# A helical minibinder against a Saccharibacteria DNA methyltransferase

The starting design is a 70-residue minibinder that lays two helices across a helical surface of an adenine-specific, site-specific DNA methyltransferase from Candidatus Saccharibacteria.

Target sequence, possibly a single domain of the enzyme: MKKCSKIQKILHEISSKNDREMFSALIYLALIFFETDNYEGIEYLAKDYYGQMISEGRGFPNPDSKFSPSVVDFGELTGFMLEDIEKIKSGKITKDEARKANLDYLKNYIFNTSKKDN

Starting binder sequence: MSNYSYEELEELYKIYSFARKFFADKLYGENGEKLSEDAKVELEVVIEQLNELIEQSEDRMEEIEEEESQ

Co-folded model of the target and the binder:
Amino acid sequence: MKKCSKIQKILHEISSKNDREMFSALIYLALIFFETDNYEGIEYLAKDYYGQMISEGRGFPNPDSKFSPSVVDFGELTGFMLEDIEKIKSGKITKDEARKANLDYLKNYIFNTSKKDN
Amino acid sequence: MSNYSYEELEELYKIYSFARKFFADKLYGENGEKLSEDAKVELEVVIEQLNELIEQSEDRMEEIEEEESQ
Repeated sequence: MKKCSKIQKILHEISSKNDREMFSALIYLALIFFETDNYEGIEYLAKDYYGQMISEGRGFPNPDSKFSPSVVDFGELTGFMLEDIEKIKSGKITKDEARKANLDYLKNYIFNTSKKDN
Repeated sequence: MSNYSYEELEELYKIYSFARKFFADKLYGENGEKLSEDAKVELEVVIEQLNELIEQSEDRMEEIEEEESQ
């Protein structure tokens, strides 16, 4: 029995037809996995789940939601996280340096999406 | 947590708190009963990890406040 299906099940069950809500949740989940050293979870999100969302046509940007999280934003963040994990393993950067970059991305992203009344 | 400035810790606290509220609303909100047991368990794990991160950021901010009041 594969145990990795628990992550797939939570993502399926908390999914929403509102792509903003869905990809916000995915971005938060990626942050948590990074902060707790769950690099296998990051790899799953960045490769398997991202590929699944692309194949299903979910979350692509459109004019009406240009400031909301998209599948492109999710793929970009998790892709940067994977690159940073490799740099950490090779000693090019520290985890604290990578965490600060994640913070800068998430701060601009989360608060900017809440300010799109204009 | 040891290398973050106080301002960075405040932002982390806000991010973790916002994320925790999001996942707690999914688990404990009116649709939570429709979740499978596996999904409930994984949400509980995520929420507990967020509780720990929130506590760590709070504790570190308090340490900085004590250091600066010396």

All structures and outcomes described here are computed predictions, unverified by experiment.

The binder's first helix sets Phe18, Ala19 and Phe23 against target Tyr28, while its second runs from target Lys6 and Ile10 to Ile32, Glu35 and Thr36. Binder Tyr4 and Tyr16 donate or accept hydrogen bonds with target Arg99 and Glu35, respectively. Each trial mutates the best design so far, called the template, and is compared with it.

## Trial 1: A19P

Introduced into the binder, A19P gives a greatly improved predicted affinity. Ala19, in the first helix, touches only target Tyr28, whereas proline also reaches Ile110. Binder Phe22 and Phe23 gain contact with target Ile14, although Phe18 leaves Tyr28. Proline usually strains a helix, but here its compact ring may fill space or adjust how the helix sits. A19P is carried forward.

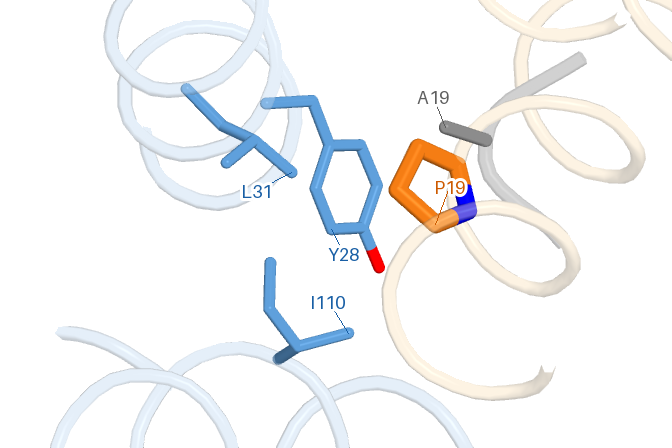
A19P beside target Tyr28, Leu31 and Ile110, with the old side chain gray, the new one orange and target residues blue. Dashes in these pictures mark polar contacts in a single prediction; the text follows the consensus of the predictions, so the two can differ.

## Trial 2: P19F, F22L and L50E

The P19F/F22L/L50E variant's predicted affinity sinks far below the template's. In the template, Pro19 meets target Tyr28 and Ile110, Phe22 lies against Ile14, Glu21, Ala25 and Tyr28, and second-helix Leu50 covers Ile32. The variant cannot be placed reliably, so its contacts are unknown. Crowding at position 19, a lost ring at 22 or a charge beside target Ile32 could each contribute.

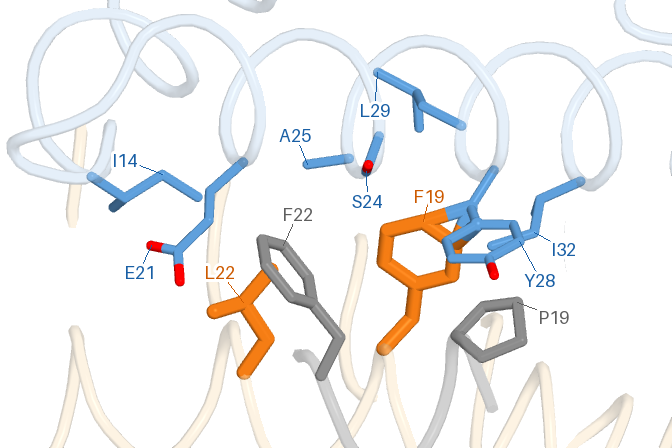
P19F and F22L among target Ile14, Glu21, Ala25, Tyr28 and Ile32.

## Trial 3: Y4W, E11G and Y16R

Following Y4W, E11G and Y16R, the target is expected to be bound far more weakly than by the template. Binder Tyr4 hydrogen-bonds to target Asp96 and Arg99, Glu11 forms a salt bridge with Lys107, and Tyr16 hydrogen-bonds to Glu35 and Arg99. With all these side chains replaced, no dependable arrangement emerges. Glycine may also loosen the first helix, but the effects cannot be separated.

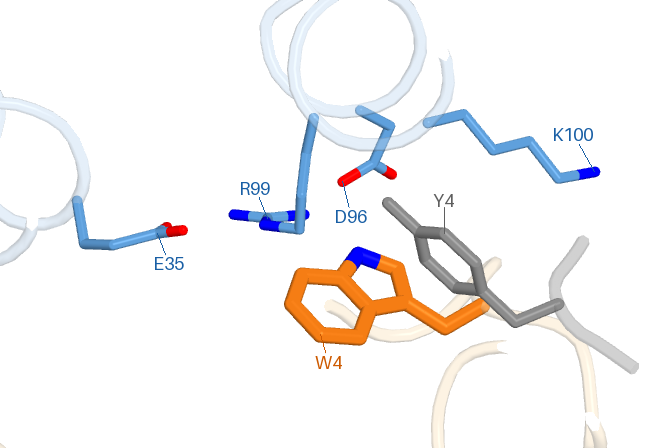
Y4W, with the variant overlaid on the template's pose, near target Asp96, Arg99 and Lys100.

## Trial 4: M1R, I15W and P19T

With M1R, I15W and P19T in place, the binder is predicted to underperform the template by a wide margin. Met1 has no lasting contact to lose, but first-helix Ile15 rests on target Leu103, Leu106 and Lys107, a turn away from binder Pro19. The variant's position is uncertain. A bulky indole and a polar, branched threonine may together disturb this largely nonpolar stretch.

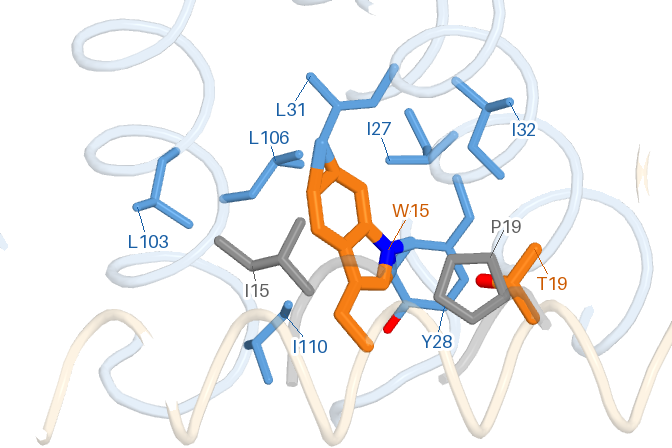
I15W and P19T with target Tyr28, Leu31, Leu103, Leu106 and Ile110.

## Trial 5: F22N

Predicted affinity for the target after F22N is sharply reduced. The template's phenyl ring spans target Ile14, Glu21, Ala25 and Tyr28, and the asparagine variant finds no convincing fit. A short polar amide is probably a poor cover for the carbon surfaces these residues present.

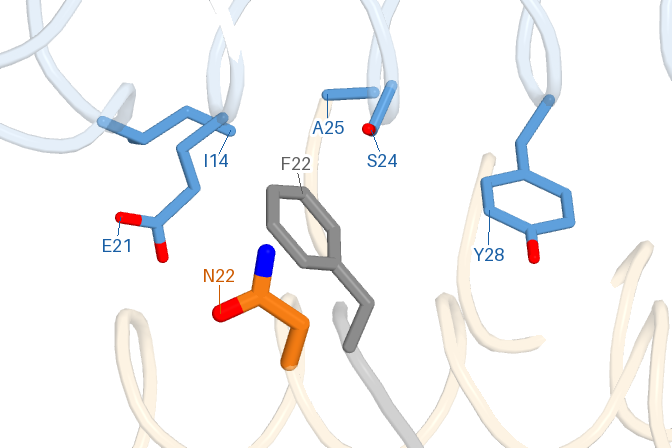
F22N facing target Ile14, Glu21, Ala25 and Tyr28.

## Trial 6: Y4H

Introduced alone, Y4H severely compromises the computed affinity. From the binder's N-terminal loop, Tyr4 leans on target Lys100 and hydrogen-bonds to Arg99 and the backbone of Asp96. Histidine is also aromatic and polar, but may be too short to bridge the same partners. The modelled complex is too uncertain to confirm this.

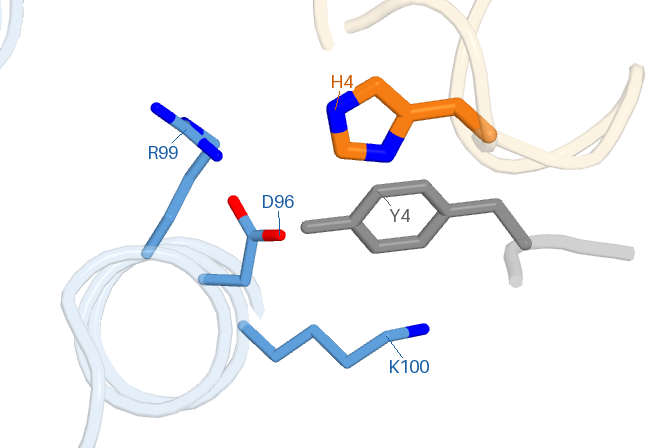
Y4H next to target Asp96, Arg99 and Lys100.

## Trial 7: Y16N

The Y16N variant's modelled affinity falls far below that of the template. Tyr16, in the first helix, combines packing against target Leu31 and Glu35 with hydrogen bonds to Glu35 and Arg99. No trustworthy contacts are available for asparagine, which presumably lacks both the ring's surface and the hydroxyl's reach.

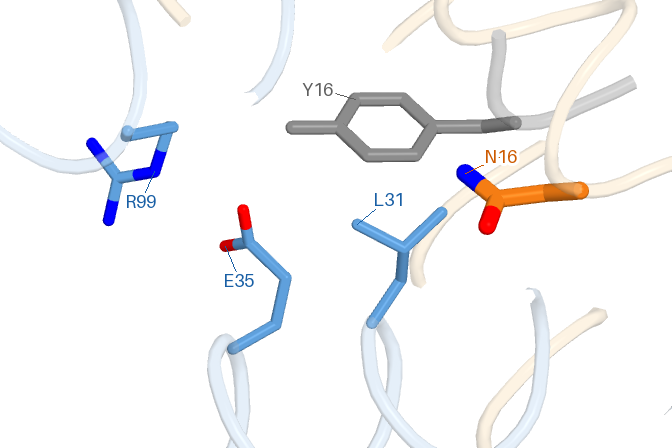
Y16N with target Leu31, Glu35 and Arg99.

## Trial 8: Y16R

Following Y16R, binding is predicted to be much weaker than the template's. Arginine could in principle pair with target Glu35, but the tyrosine it replaces also bonds to positively charged Arg99 and covers Leu31. Repulsion and poorer packing are plausible causes, though the binder's placement is unresolved. This mutation is thus damaging even without its companions from trial 3.

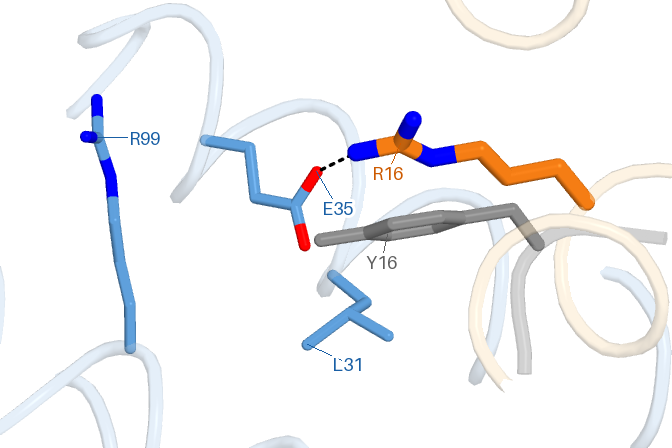
Y16R near target Leu31, Glu35 and Arg99.

## Trial 9: Y4R

With Y4R in place, the binder is expected to fall far short of the template. The loop trades its hydrogen-bonding ring for a flexible cation, and no clear binding mode results. Since Tyr4 sits against target Arg99 and Lys100, added positive charge may be unwelcome despite the nearby Asp96.

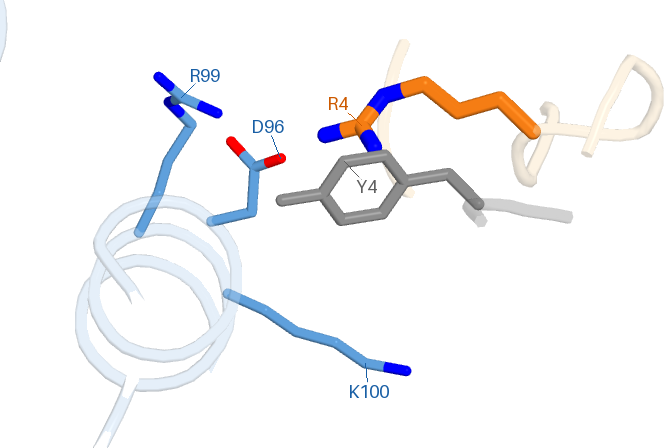
Y4R alongside target Asp96, Arg99 and Lys100.

## Trial 10: Y16K

Computed affinity after Y16K is greatly reduced. Tyrosine's contacts with target Leu31, Glu35 and Arg99 have no identifiable replacement, because the variant does not dock reliably. Together with arginine, lysine suggests that a charge complementary to Glu35 cannot substitute for a ring tipped with a neutral hydroxyl.

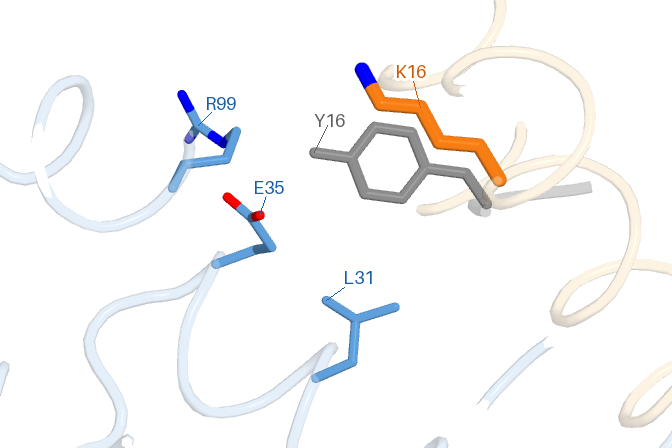
Y16K, with the variant superimposed on the template's pose, beside target Leu31, Glu35 and Arg99.

## Trial 11: I15F, F18K and P19A

Introduced together, I15F, F18K and P19A lower the predicted affinity. Phe15 keeps target Leu103 and Leu106 and exchanges Lys107 for Tyr28 and Phe111. Lys18 gives up phenylalanine's packing on target Ile110 and Phe111 and only grazes Tyr28, while Ala19 also loses Ile110. The salt bridge from binder Glu11 to target Lys107 disappears too. Uncovering Ile110 may be part of the cost, and the template remains the A19P design.

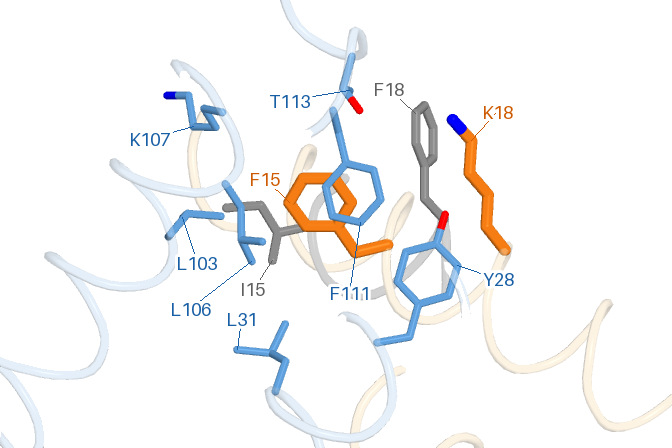
I15F and F18K among target Tyr28, Leu103, Leu106, Lys107 and Phe111.

## Trial 12: V46L

The V46L variant's predicted affinity rises above the template's. Val46, in the second helix, touches target Ile32, and the longer leucine holds that contact while extending to Leu29. Fuller coverage of this hydrophobic patch seems to outweigh the loss of contact between binder Phe22 and target Ile14. Leucine also generally suits helices better than valine. V46L joins A19P in the template.

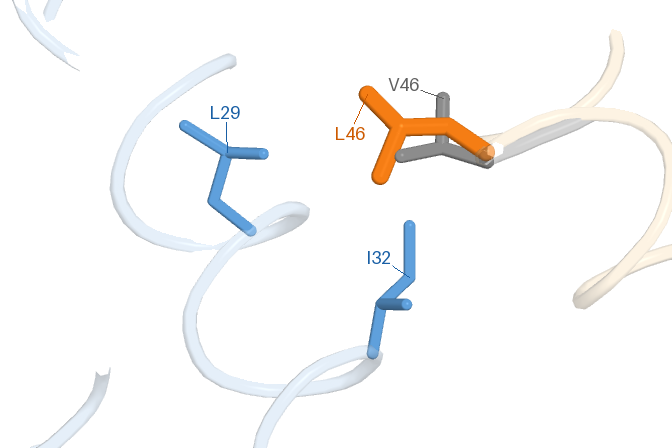
V46L against target Leu29 and Ile32.

## Trial 13: F22Y

Following F22Y, the target is predicted to be bound far less well than by the template. Tyrosine retains target Glu21 and Ala25, touches Met22 and hydrogen-bonds to Asp19, but loses Tyr28. Farther away, binder Tyr4 loses its bond to the target Asp96 backbone, amid other rearrangements. Accommodating the hydroxyl may pull the ring off Tyr28 and shift the binder, at a cost the new hydrogen bond does not repay.

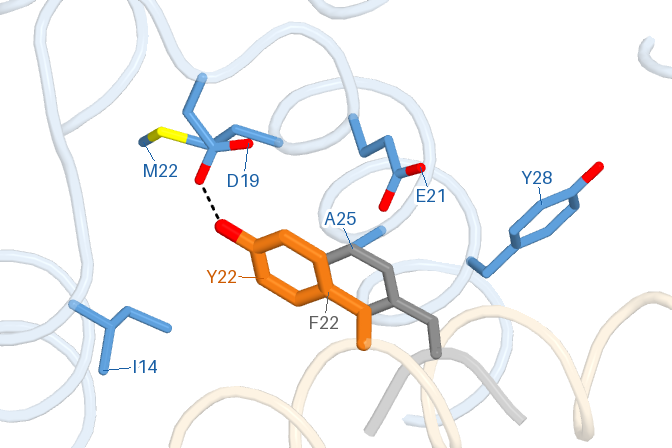
F22Y with target Asp19, Glu21, Met22, Ala25 and Tyr28.

## Trial 14: D38L

With D38L in place, the binder roughly matches the template in predicted affinity. Asp38, early in the second helix, forms a salt bridge with target Lys9, whereas leucine lies along both Lys6 and Lys9. Packing against the lysines' hydrocarbon stems may offset the lost charge pair. The template keeps Asp38.

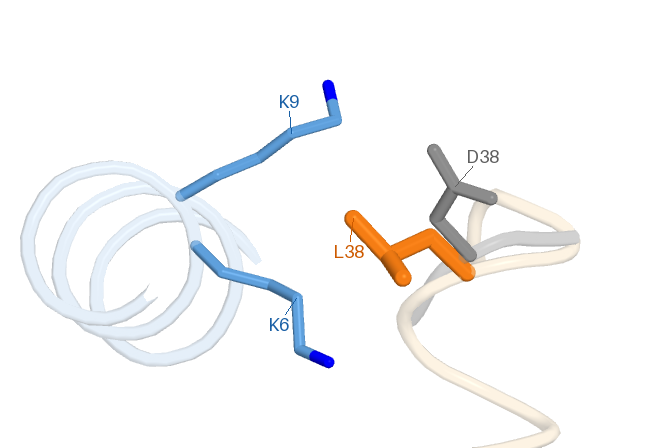
D38L beside target Lys6 and Lys9.

## Trial 15: E11D, F18I and E42M

Modelled affinity for the target after E11D, F18I and E42M is improved. Asp11 preserves the salt bridge to target Lys107. Ile18 keeps phenylalanine's contacts with target Ile110, Phe111 and Ser114 and adds Tyr28. In the second helix, Met42 surrenders glutamate's salt bridge to target Lys6 but retains Ile10 and reaches Leu29, while binder Asp38 takes over the pairing with Lys6.

The gain plausibly comes from broader nonpolar packing with both lysines still paired, though no single mutation can be credited. All three enter the template.

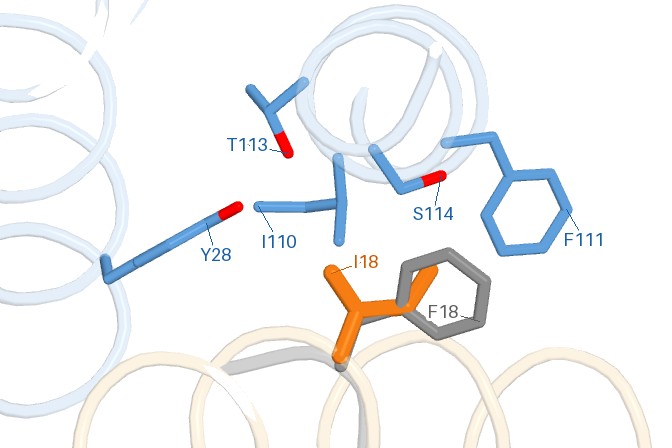
F18I amid target Tyr28, Ile110, Phe111 and Ser114.

## Trial 16: Y4L, Y16L and M42A

Introduced into this template, Y4L, Y16L and M42A give a weaker predicted affinity. Leu4 rests against target Asp96, Arg99 and Lys100, and Leu16 keeps Leu31, but the tyrosines' hydrogen bonds are gone. Ala42 loses target Leu29 and scarcely reaches Ile10. The backbone of binder residues 1 to 3 now bonds to target Asp96, apparently without making up the difference. Leucine seems able to supply only part of what each tyrosine offers, although the smaller residue at 42 may share the blame. The mutations are not kept.

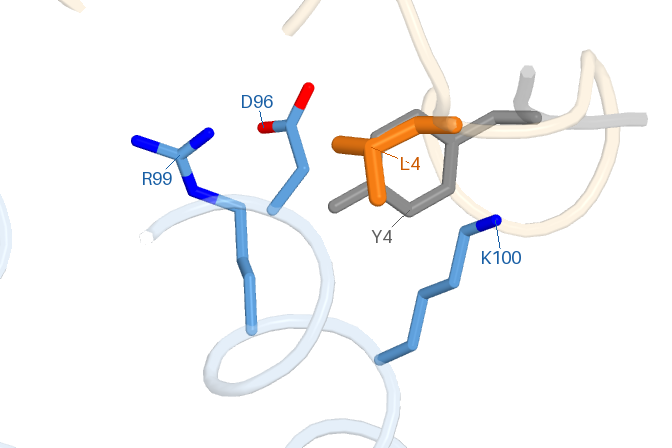
Y4L near target Asp96, Arg99 and Lys100.

## Trial 17: I15W

The I15W variant's computed affinity drops far below the template's. Tryptophan keeps isoleucine's contacts with target Leu106, Lys107 and Phe111 and adds Tyr28 and Leu103. However, binder Glu8, Lys14 and Tyr16 lose their packing on target Leu103, Phe111 and Leu31, respectively. The indole may act as a wedge, touching more of the target while lifting its neighbours away. Ile15 stays.

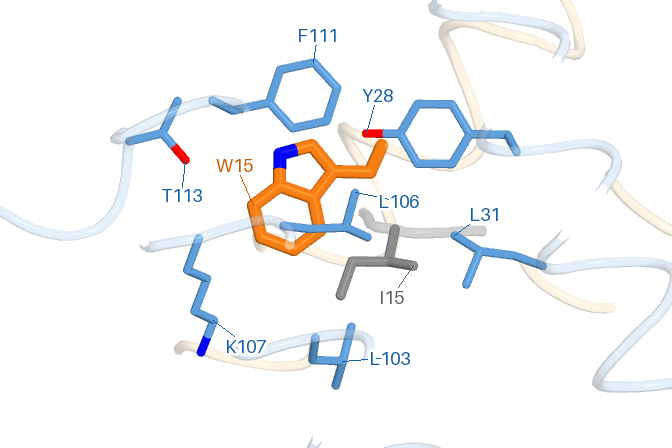
I15W among target Tyr28, Leu31, Leu103, Leu106, Lys107 and Phe111.

## The design with E11D, F18I, A19P, E42M and V46L

The best design overall comes from trial 15, and its predicted binding is far better than that of the starting design.

Final binder sequence: MSNYSYEELEDLYKIYSIPRKFFADKLYGENGEKLSEDAKVMLEVLIEQLNELIEQSEDRMEEIEEEESQ

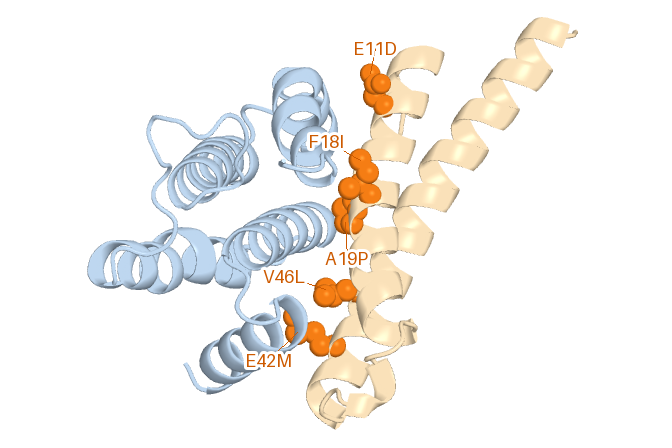
The whole final complex, with the target pale blue, the binder pale orange and the side chains changed by E11D, F18I, A19P, E42M and V46L as orange spheres.

## What this target wants from a binder

The predictions favor a closely fitted nonpolar core around target Tyr28 and the adjacent Leu106, Ile110 and Phe111. On the binder, this means proline at 19, phenylalanine at 22, a medium-sized side chain such as isoleucine at 15, and probably a hydrophobic residue at 18. On the second helix, they favor reaching target Leu29 with leucine at 46 and perhaps methionine at 42, whose benefit is seen only in combination.

Around that core, they favor tyrosines at binder positions 4 and 16, which combine packing with hydrogen bonds to target Glu35, Asp96 and Arg99. Either acidic residue at binder position 11 pairs with target Lys107, and position 38 accepts aspartate or leucine.

The predictions disfavor histidine or arginine at 4, tryptophan at 15, asparagine or a positive charge at 16, and asparagine or tyrosine at 22. Added bulk appears useful where it reaches open hydrophobic surface and leaves the surrounding interface largely intact.